A tryptophan on a helix near the target's C-terminus stands out at this site, offering its broad ring between a hydrophobic patch and an aromatic chain end. The target is a DUF1922 domain-containing protein from Methanomicrobiales, possibly just one domain of it, and the binder is a nanobody.

Target sequence: MFLVIRCGGCSHMMTAPDYRHHMLCPVCGVTTALEGTRVYVTCRERAVAENIAEQLVRIFARRHGKDLTEEELHMLRQRFAAWERQSGWF

Starting nanobody: EVQLVESGGGVVQPGGSLRLSCAASGFTISTSIMYWYRQAAGIERELIASINKDGSTKYADSVKGRFTISRDNSENTMYLQMNSLRAEDTGLYYCVKRRSSSFSIDLPPLVWGQGTLVTVSS

A model of the two together, with the target as the first chain:
């Protein structure tokens, strides 16, 4: 599984395999511990995770760097879970 | 503009049959994953059948063996053949298109028709 996360130092969006404990940000060099980090979605495929990360970058740019509220995060996760269930249907 | 228009709903006795149609416009039906959903009063919408781009199909256990999804690419139309109808099959039936093969944060994943009502009563 691949996690979609945000760098704790510079807010760069990253994807991480779920077996990792830490991720080094390629932009600012800060290491983010995955335990306790906000996970936006968890994906079976790296390409899906990277695509969502790119979409979040564009969303954050429109919001001047403002993160999702807890309500928005909940809605994102629910919509993605629904989309994945339909992918099991094709 | 994508449009999905369902027809063929009506009142039928238990054990009867109906064939629903979904006329699609604004896209080519064979290029999308298509679904039938249904909704009984007071219940969440239920995904009951799907047809993939390659024509492969899947069914919910509740309808498997009784319902058949199909399409006619020359008419740009999807069908649901419903046999051995039961009172539990009563509800509003929706034709549904998957918007894209990729997940979108900003856009709903599904495009819905208005629905056609099926009533199974003695």
């Amino acid at each position: 599984m691949f996690l979609v996360i945000r760098c704790g130092g510079c807010s760069h969006m990253m994807t991480a395999p779920d077996y990792r404990h830490h991720m080094l940000c390629p932009v600012c060099g800060v290491t983010t511990a995955l335990e306790g980090t906000r996970v936006y979605v968890t994906c079976r495929e790296r390409a899906v995770a990277e695509n969502i990360a790119e979409q979040l970058v564009r969303i954050f740019a429109r919001r001047h760097g403002k993160d999702l509220t807890e309500e928005e995060l909940h809605m994102l996760r629910q919509r993605f879970a629904a989309w994945e269930r339909q992918s099991g249907w094709f | 503009e994508v449009q999905l228009v369902e027809s063929g709903g009506g009142v039928v006795q238990p054990g009867g049959s109906l064939r629903l149609s979904c006329a699609a416009s604004g896209f080519t039906i064979s290029t999308s994953i298509m679904y039938w959903y249904r909704q009984a009063a007071g219940i969440e919408r239920e995904l009951i059948a799907s047809i993939n781009k390659d024509g492969s199909t899947k069914y919910a256990d509740s309808v498997k063996g009784r319902f058949t999804i199909s399409r006619d690419n020359s008419e740009n139309t999807m069908y649901l053949q419903m046999n051995s109808l039961r009172a539990e099959d009563t509800g509003l039936y929706y034709c549904v298109k998957r918007r894209s093969s990729s997940f979108s944060i900003d856009l709903p994943p599904l495009v819905w028709g208005q629905g056609t009502l099926v009533t199974v009563s003695s």

That tryptophan, Trp83, initially meets the binder's Arg98 and Phe103. Substitutions are always in the binder, each made on the current lead and compared with it. However plausible they look, all structures and binding effects here are computed, not measured.

Problem: What does changing Leu110 to Asn in CDR3 do?

Solution: The mutant is predicted to bind better and becomes the current lead. Leucine only rests against the target's Gln86, whereas asparagine hydrogen-bonds to it. An amide probably suits this polar neighbour better than a hydrocarbon does.

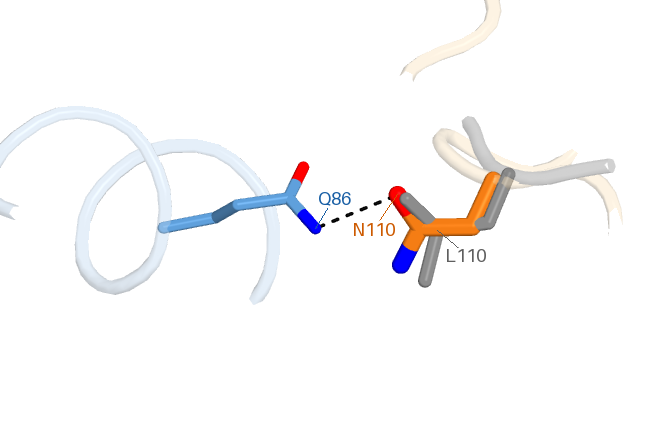
Leu110 to Asn beside the target's Gln86, with the old side chain gray, the new one orange and target residues blue. In every panel, a dashed line is a polar contact in that particular model; some don't hold up in repeat predictions, and the text doesn't count them.

Problem: How does Ile33 to Leu in CDR1 fare?

Solution: It is predicted to be harmless, but brings no gain and is not kept. Both isomers touch the target's terminal Phe90, which gains a contact with the binder's Tyr35 and loses one with Lys58. Either aliphatic shape seems adequate.

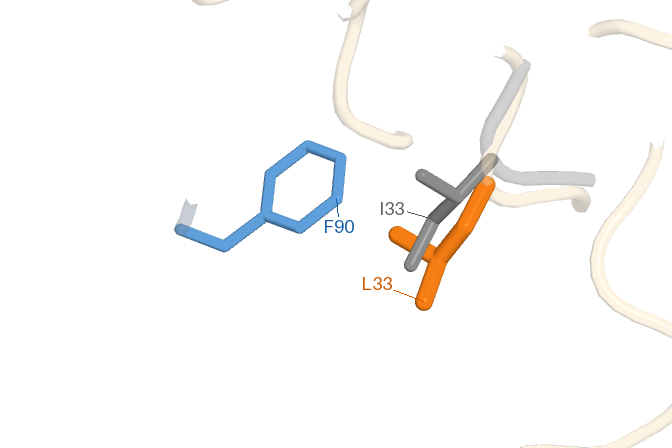
Ile33 to Leu, with the target's Phe90.

Problem: What follows from Ser56 to Val in CDR2?

Solution: The modelled interaction is about as strong as before, so serine stays. Valine turns a glancing contact with the target's Phe90 into fuller packing, which apparently adds little.

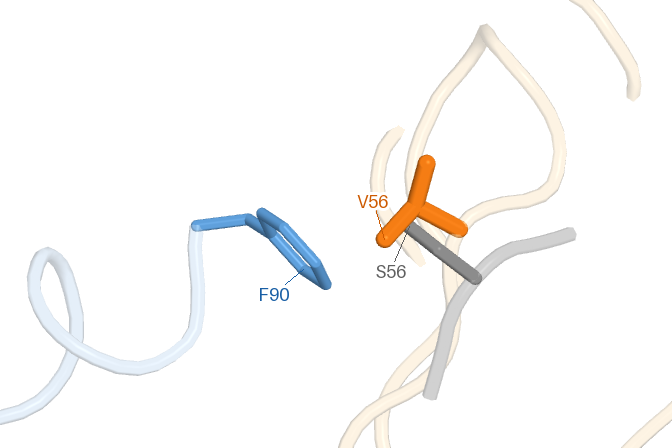
Ser56 to Val near the target's Phe90.

Problem: Does Tyr35 to Val in CDR1 help or hurt?

Solution: It is expected to hurt and is dropped. Tyrosine lies against the target's Gln86, while valine contacts Phe90 instead, and the binder's Asn52 and Lys58 lose touch with that ring. New contacts made by CDR3 seem not to compensate.

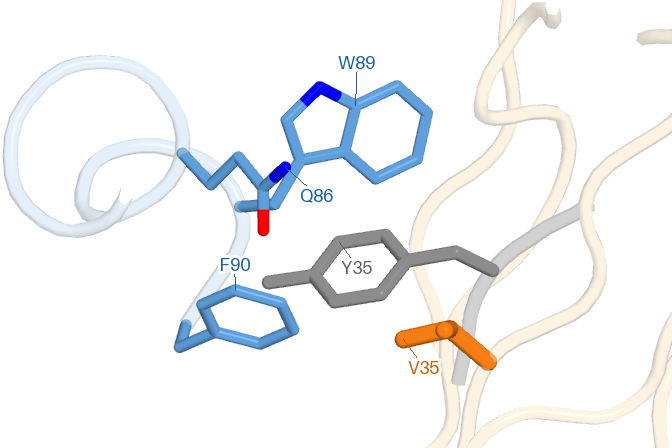
Tyr35 to Val, with the target's Gln86, Trp89 and Phe90.

Problem: What is the effect of Ile105 to His in CDR3?

Solution: The mutant is predicted to bind far worse and is discarded. Isoleucine nestles among the target's Gln55, Leu56, Ile59 and Leu76, its backbone hydrogen-bonding to Gln55 and Arg79. With histidine, the binder cannot be placed reliably. A polar ring probably fits this largely aliphatic patch poorly.

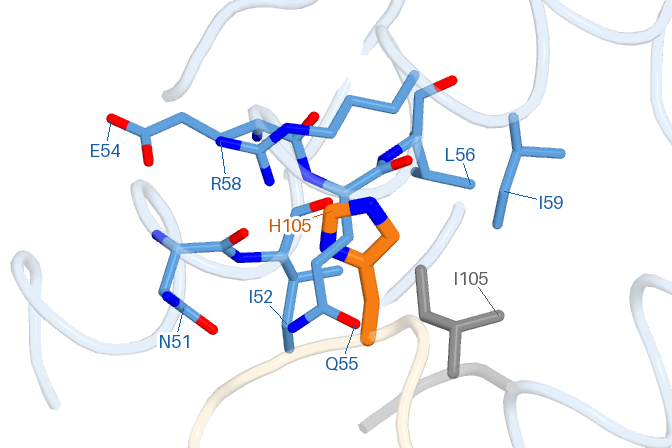
Ile105 to His laid onto the earlier pose, with target residues including Gln55, Leu56 and Ile59.

Problem: Ser102 to Asp adds a charge to CDR3. What results?

Solution: Predicted binding hardly changes, and the current lead stands. Both residues merely graze the target's Trp83, so the charge probably has little to act on.

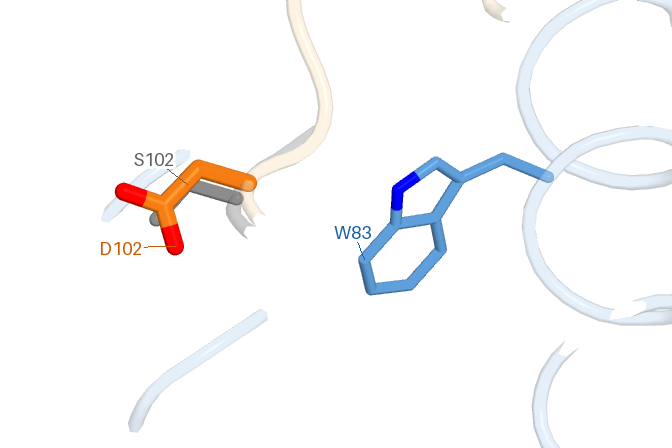
Ser102 to Asp, with the target's Trp83.

Problem: How does Asn52 to Val in CDR2 compare?

Solution: This substitution is predicted to be neutral and is not adopted. Valine leans on the target's Phe90 as asparagine does, suggesting that this contact does not need an amide.

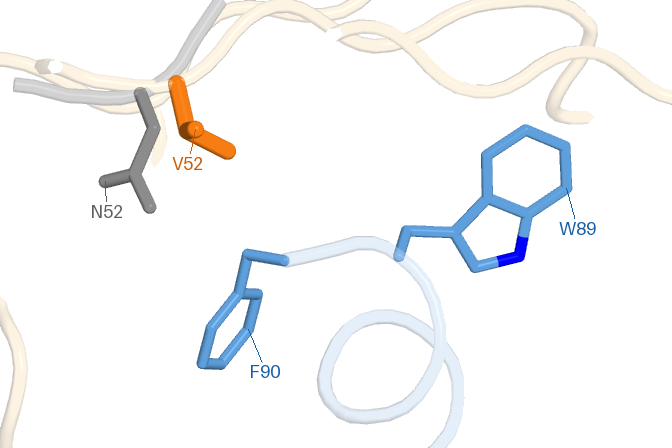
Asn52 to Val beside the target's Trp89 and Phe90.

Problem: What happens on changing Leu107 to Ser in CDR3?

Solution: The modelled interaction gets stronger, and Ser107 joins Asn110 in the current lead. Leucine scarcely reaches the target's Arg79, but serine hydrogen-bonds to it through its own backbone. The binder's Leu47 also gains contact with the target's Gln86. The smaller side chain may let the loop settle closer.

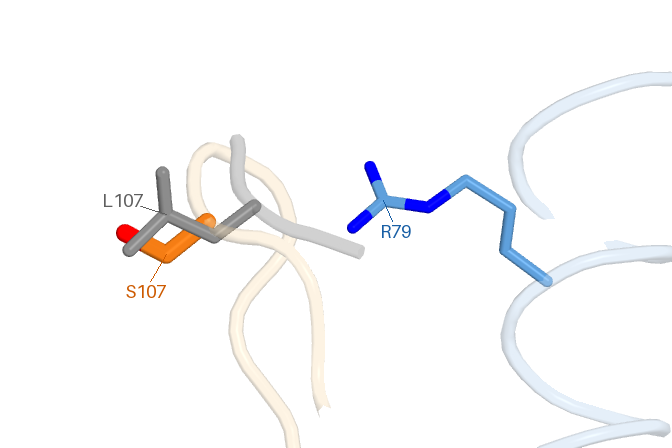
Leu107 to Ser, with the target's Arg79.

Problem: Does Ser104 to Pro in CDR3 alter predicted binding?

Solution: The mutant is predicted to bind more weakly, so serine remains. Its backbone hydrogen bond to the target's Arg79 gives way to proline packing against Trp83, and the binder's Arg98 loses its bond to the target's Phe90. Proline restricts backbone shape and may bend the loop unfavorably.

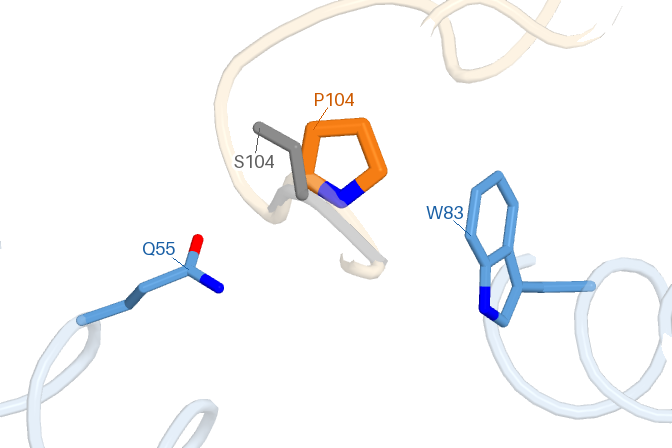
Ser104 to Pro, with the target's Gln55 and Trp83.

Problem: What about Asn52 to Ser in CDR2?

Solution: It is predicted to be harmful and is set aside. Serine still touches the target's Phe90, but the binder's Ser50 loses its hydrogen bond to the target's Trp89 backbone. Since valine is tolerated here, sufficient bulk may matter more than polarity.

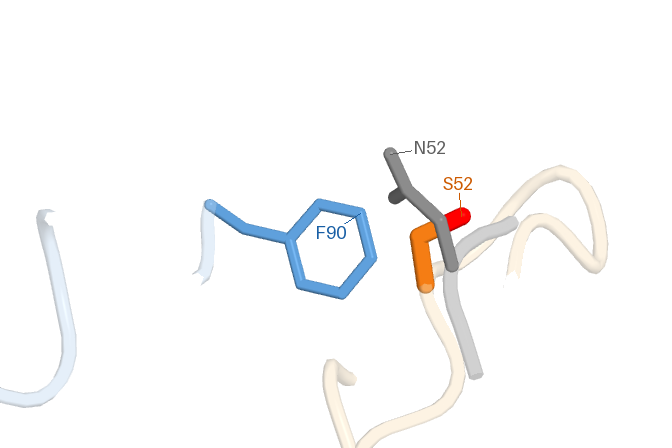
Asn52 to Ser beside the target's Phe90.

Problem: How does the binder respond to Arg98 to Leu in CDR3?

Solution: The modelled interaction gets weaker, and arginine is retained. It hydrogen-bonds to the backbone of the target's Phe90, whereas leucine only brushes Gln86. The binder's Ser50 and Lys58 also lose their bonds to the target's backbone. A long, positive donor probably helps hold the chain end.

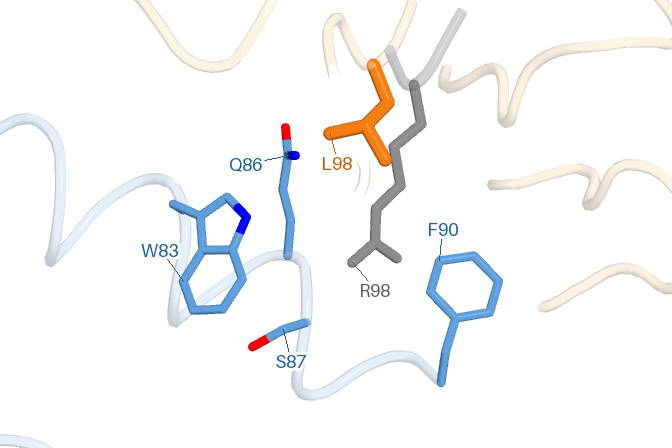
Arg98 to Leu, with the target's Trp83, Gln86, Ser87 and Phe90.

Problem: What does Ser101 to Gly in CDR3 do?

Solution: The mutant is predicted to bind worse and is not kept. Both residues make only marginal contact with the target's Trp83, so the contacts offer no explanation. Added loop flexibility is one possibility.

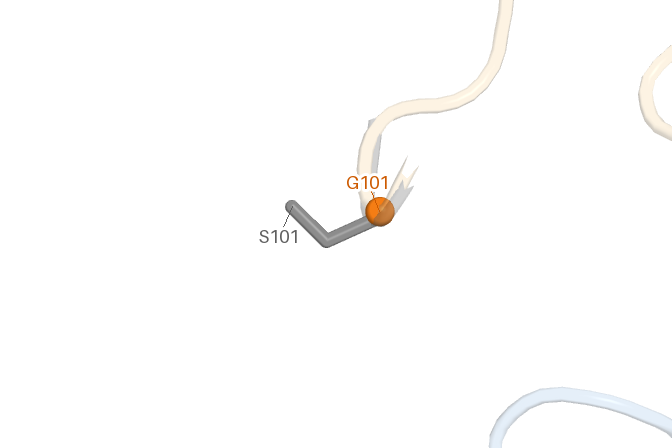
Ser101 to Gly, with no target residue near enough to draw.

Problem: What comes of Ser50 to Asn in CDR2?

Solution: It is expected to hurt greatly, so serine stays. Serine fits against the target's Trp89 and Phe90 and hydrogen-bonds to the Trp89 backbone, but asparagine keeps only the Trp89 packing. The binder's Lys58, Arg98 and Ser107 lose hydrogen bonds too. There may be room here only for a small side chain.

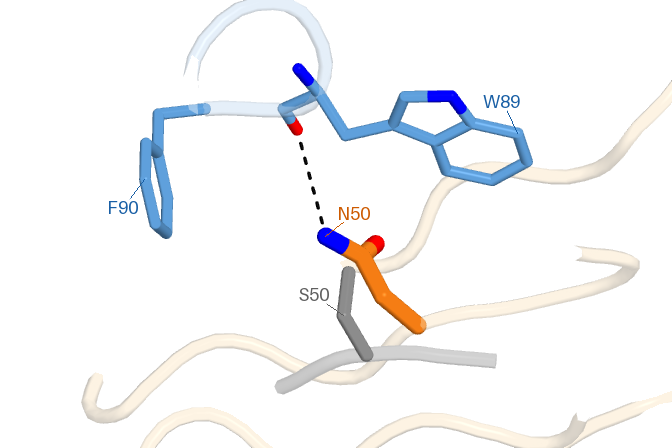
Ser50 to Asn, with the target's Trp89 and Phe90.

Problem: How does Pro109 to Tyr in CDR3 fare?

Solution: The mutant is predicted to bind more tightly and becomes the current lead. Proline hardly meets the target's Arg79 and Trp83, while tyrosine hydrogen-bonds to the backbone of both and lies against Trp83. The binder's Tyr35 also gains a bond to the target's Gln86. A ring bearing a hydroxyl seems to suit this helix, supplying both packing and polar contact.

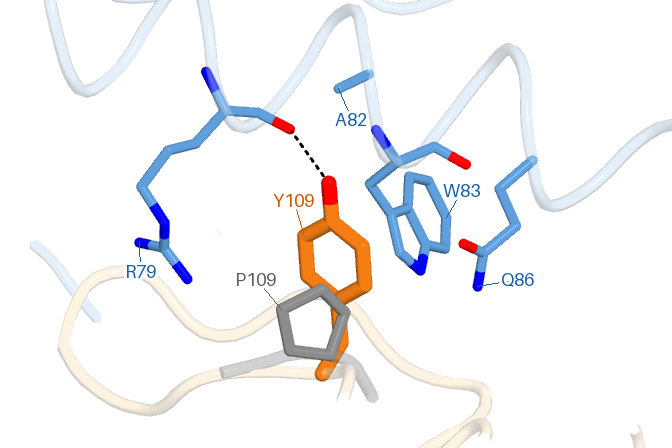
Pro109 to Tyr, with the target's Arg79, Ala82, Trp83 and Gln86.

Problem: What is the effect of Ile33 to Tyr in CDR1?

Solution: The modelled interaction gets much weaker, and the substitution is dropped. Isoleucine sits against the target's Phe90, but tyrosine yields no dependable bound arrangement. As leucine is tolerated, the larger ring may crowd this spot.

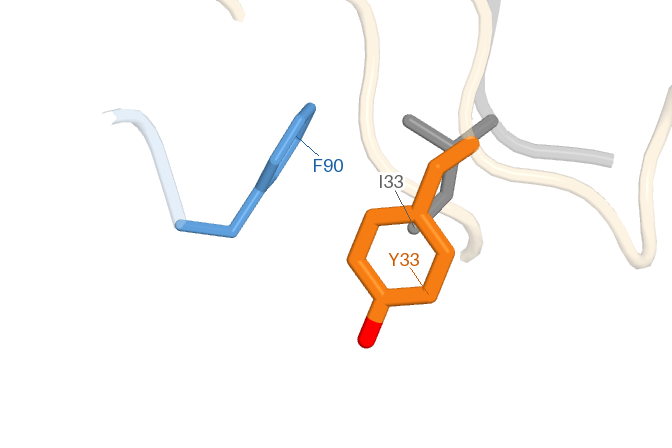
Ile33 to Tyr beside the target's Phe90.

Problem: What follows from Ser101 to Phe in CDR3?

Solution: It is predicted to be very harmful and is not adopted. In the current lead, the serine's backbone hydrogen-bonds to the target's Trp83. In the mutant the binder shifts, and Phe101 takes the place Phe103 held among the target's Ile52, Leu76, Arg79, Phe80 and Trp83. The binder's Tyr35 and Tyr37 lose their bonds to the target's Gln86. A second phenylalanine may compete for the pocket and pull the loop out of register.

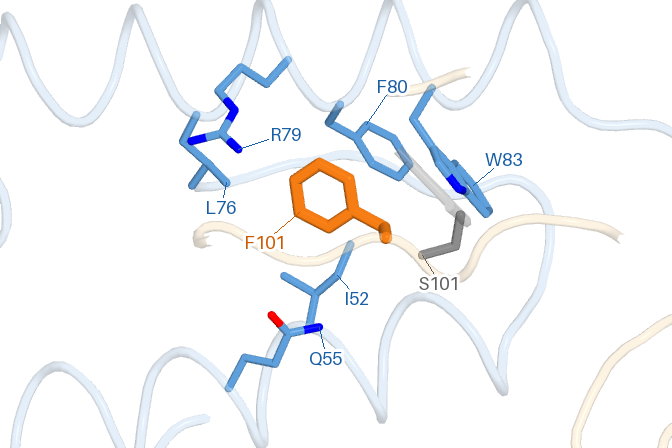
Ser101 to Phe, with the old binder laid onto the new pose beside the target's Ile52, Gln55, Leu76, Arg79, Phe80 and Trp83.

The best design combines Leu110 to Asn, Leu107 to Ser and Pro109 to Tyr. It is predicted to bind far better than the starting nanobody, with a confidently modelled interface.

Final nanobody: EVQLVESGGGVVQPGGSLRLSCAASGFTISTSIMYWYRQAAGIERELIASINKDGSTKYADSVKGRFTISRDNSENTMYLQMNSLRAEDTGLYYCVKRRSSSFSIDSPYNVWGQGTLVTVSS

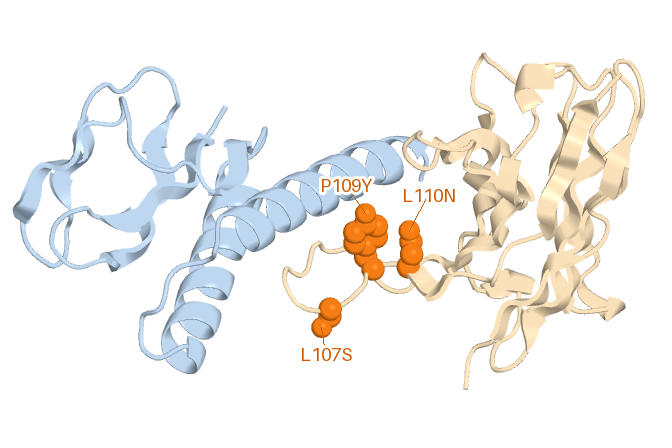
The final complex, with the target pale blue, the binder pale orange and side chains that differ from the start as orange spheres.

The predictions favor a binder whose CDR3 covers the target's hydrophobic patch with aromatic Phe103 and aliphatic Ile105, while Asp106 forms a salt bridge to the target's Arg62. The roles of Phe103 and Asp106 rest on contacts alone, as neither is substituted. Serines at binder positions 104 and 107 allow backbone bonds to the target's Arg79, tyrosine at 109 engages its Trp83, and the polar groups of Tyr35, Tyr37 and Asn110 surround its Gln86.

At the target's aromatic chain end, the favored binder residues are small Ser50, the long donor Arg98, isoleucine or leucine at 33, and asparagine or valine at 52. The predictions argue against extra bulk at 33 or 50, shrinking 35 or 52, leucine at 98, glycine or phenylalanine at 101, proline at 104 and histidine at 105.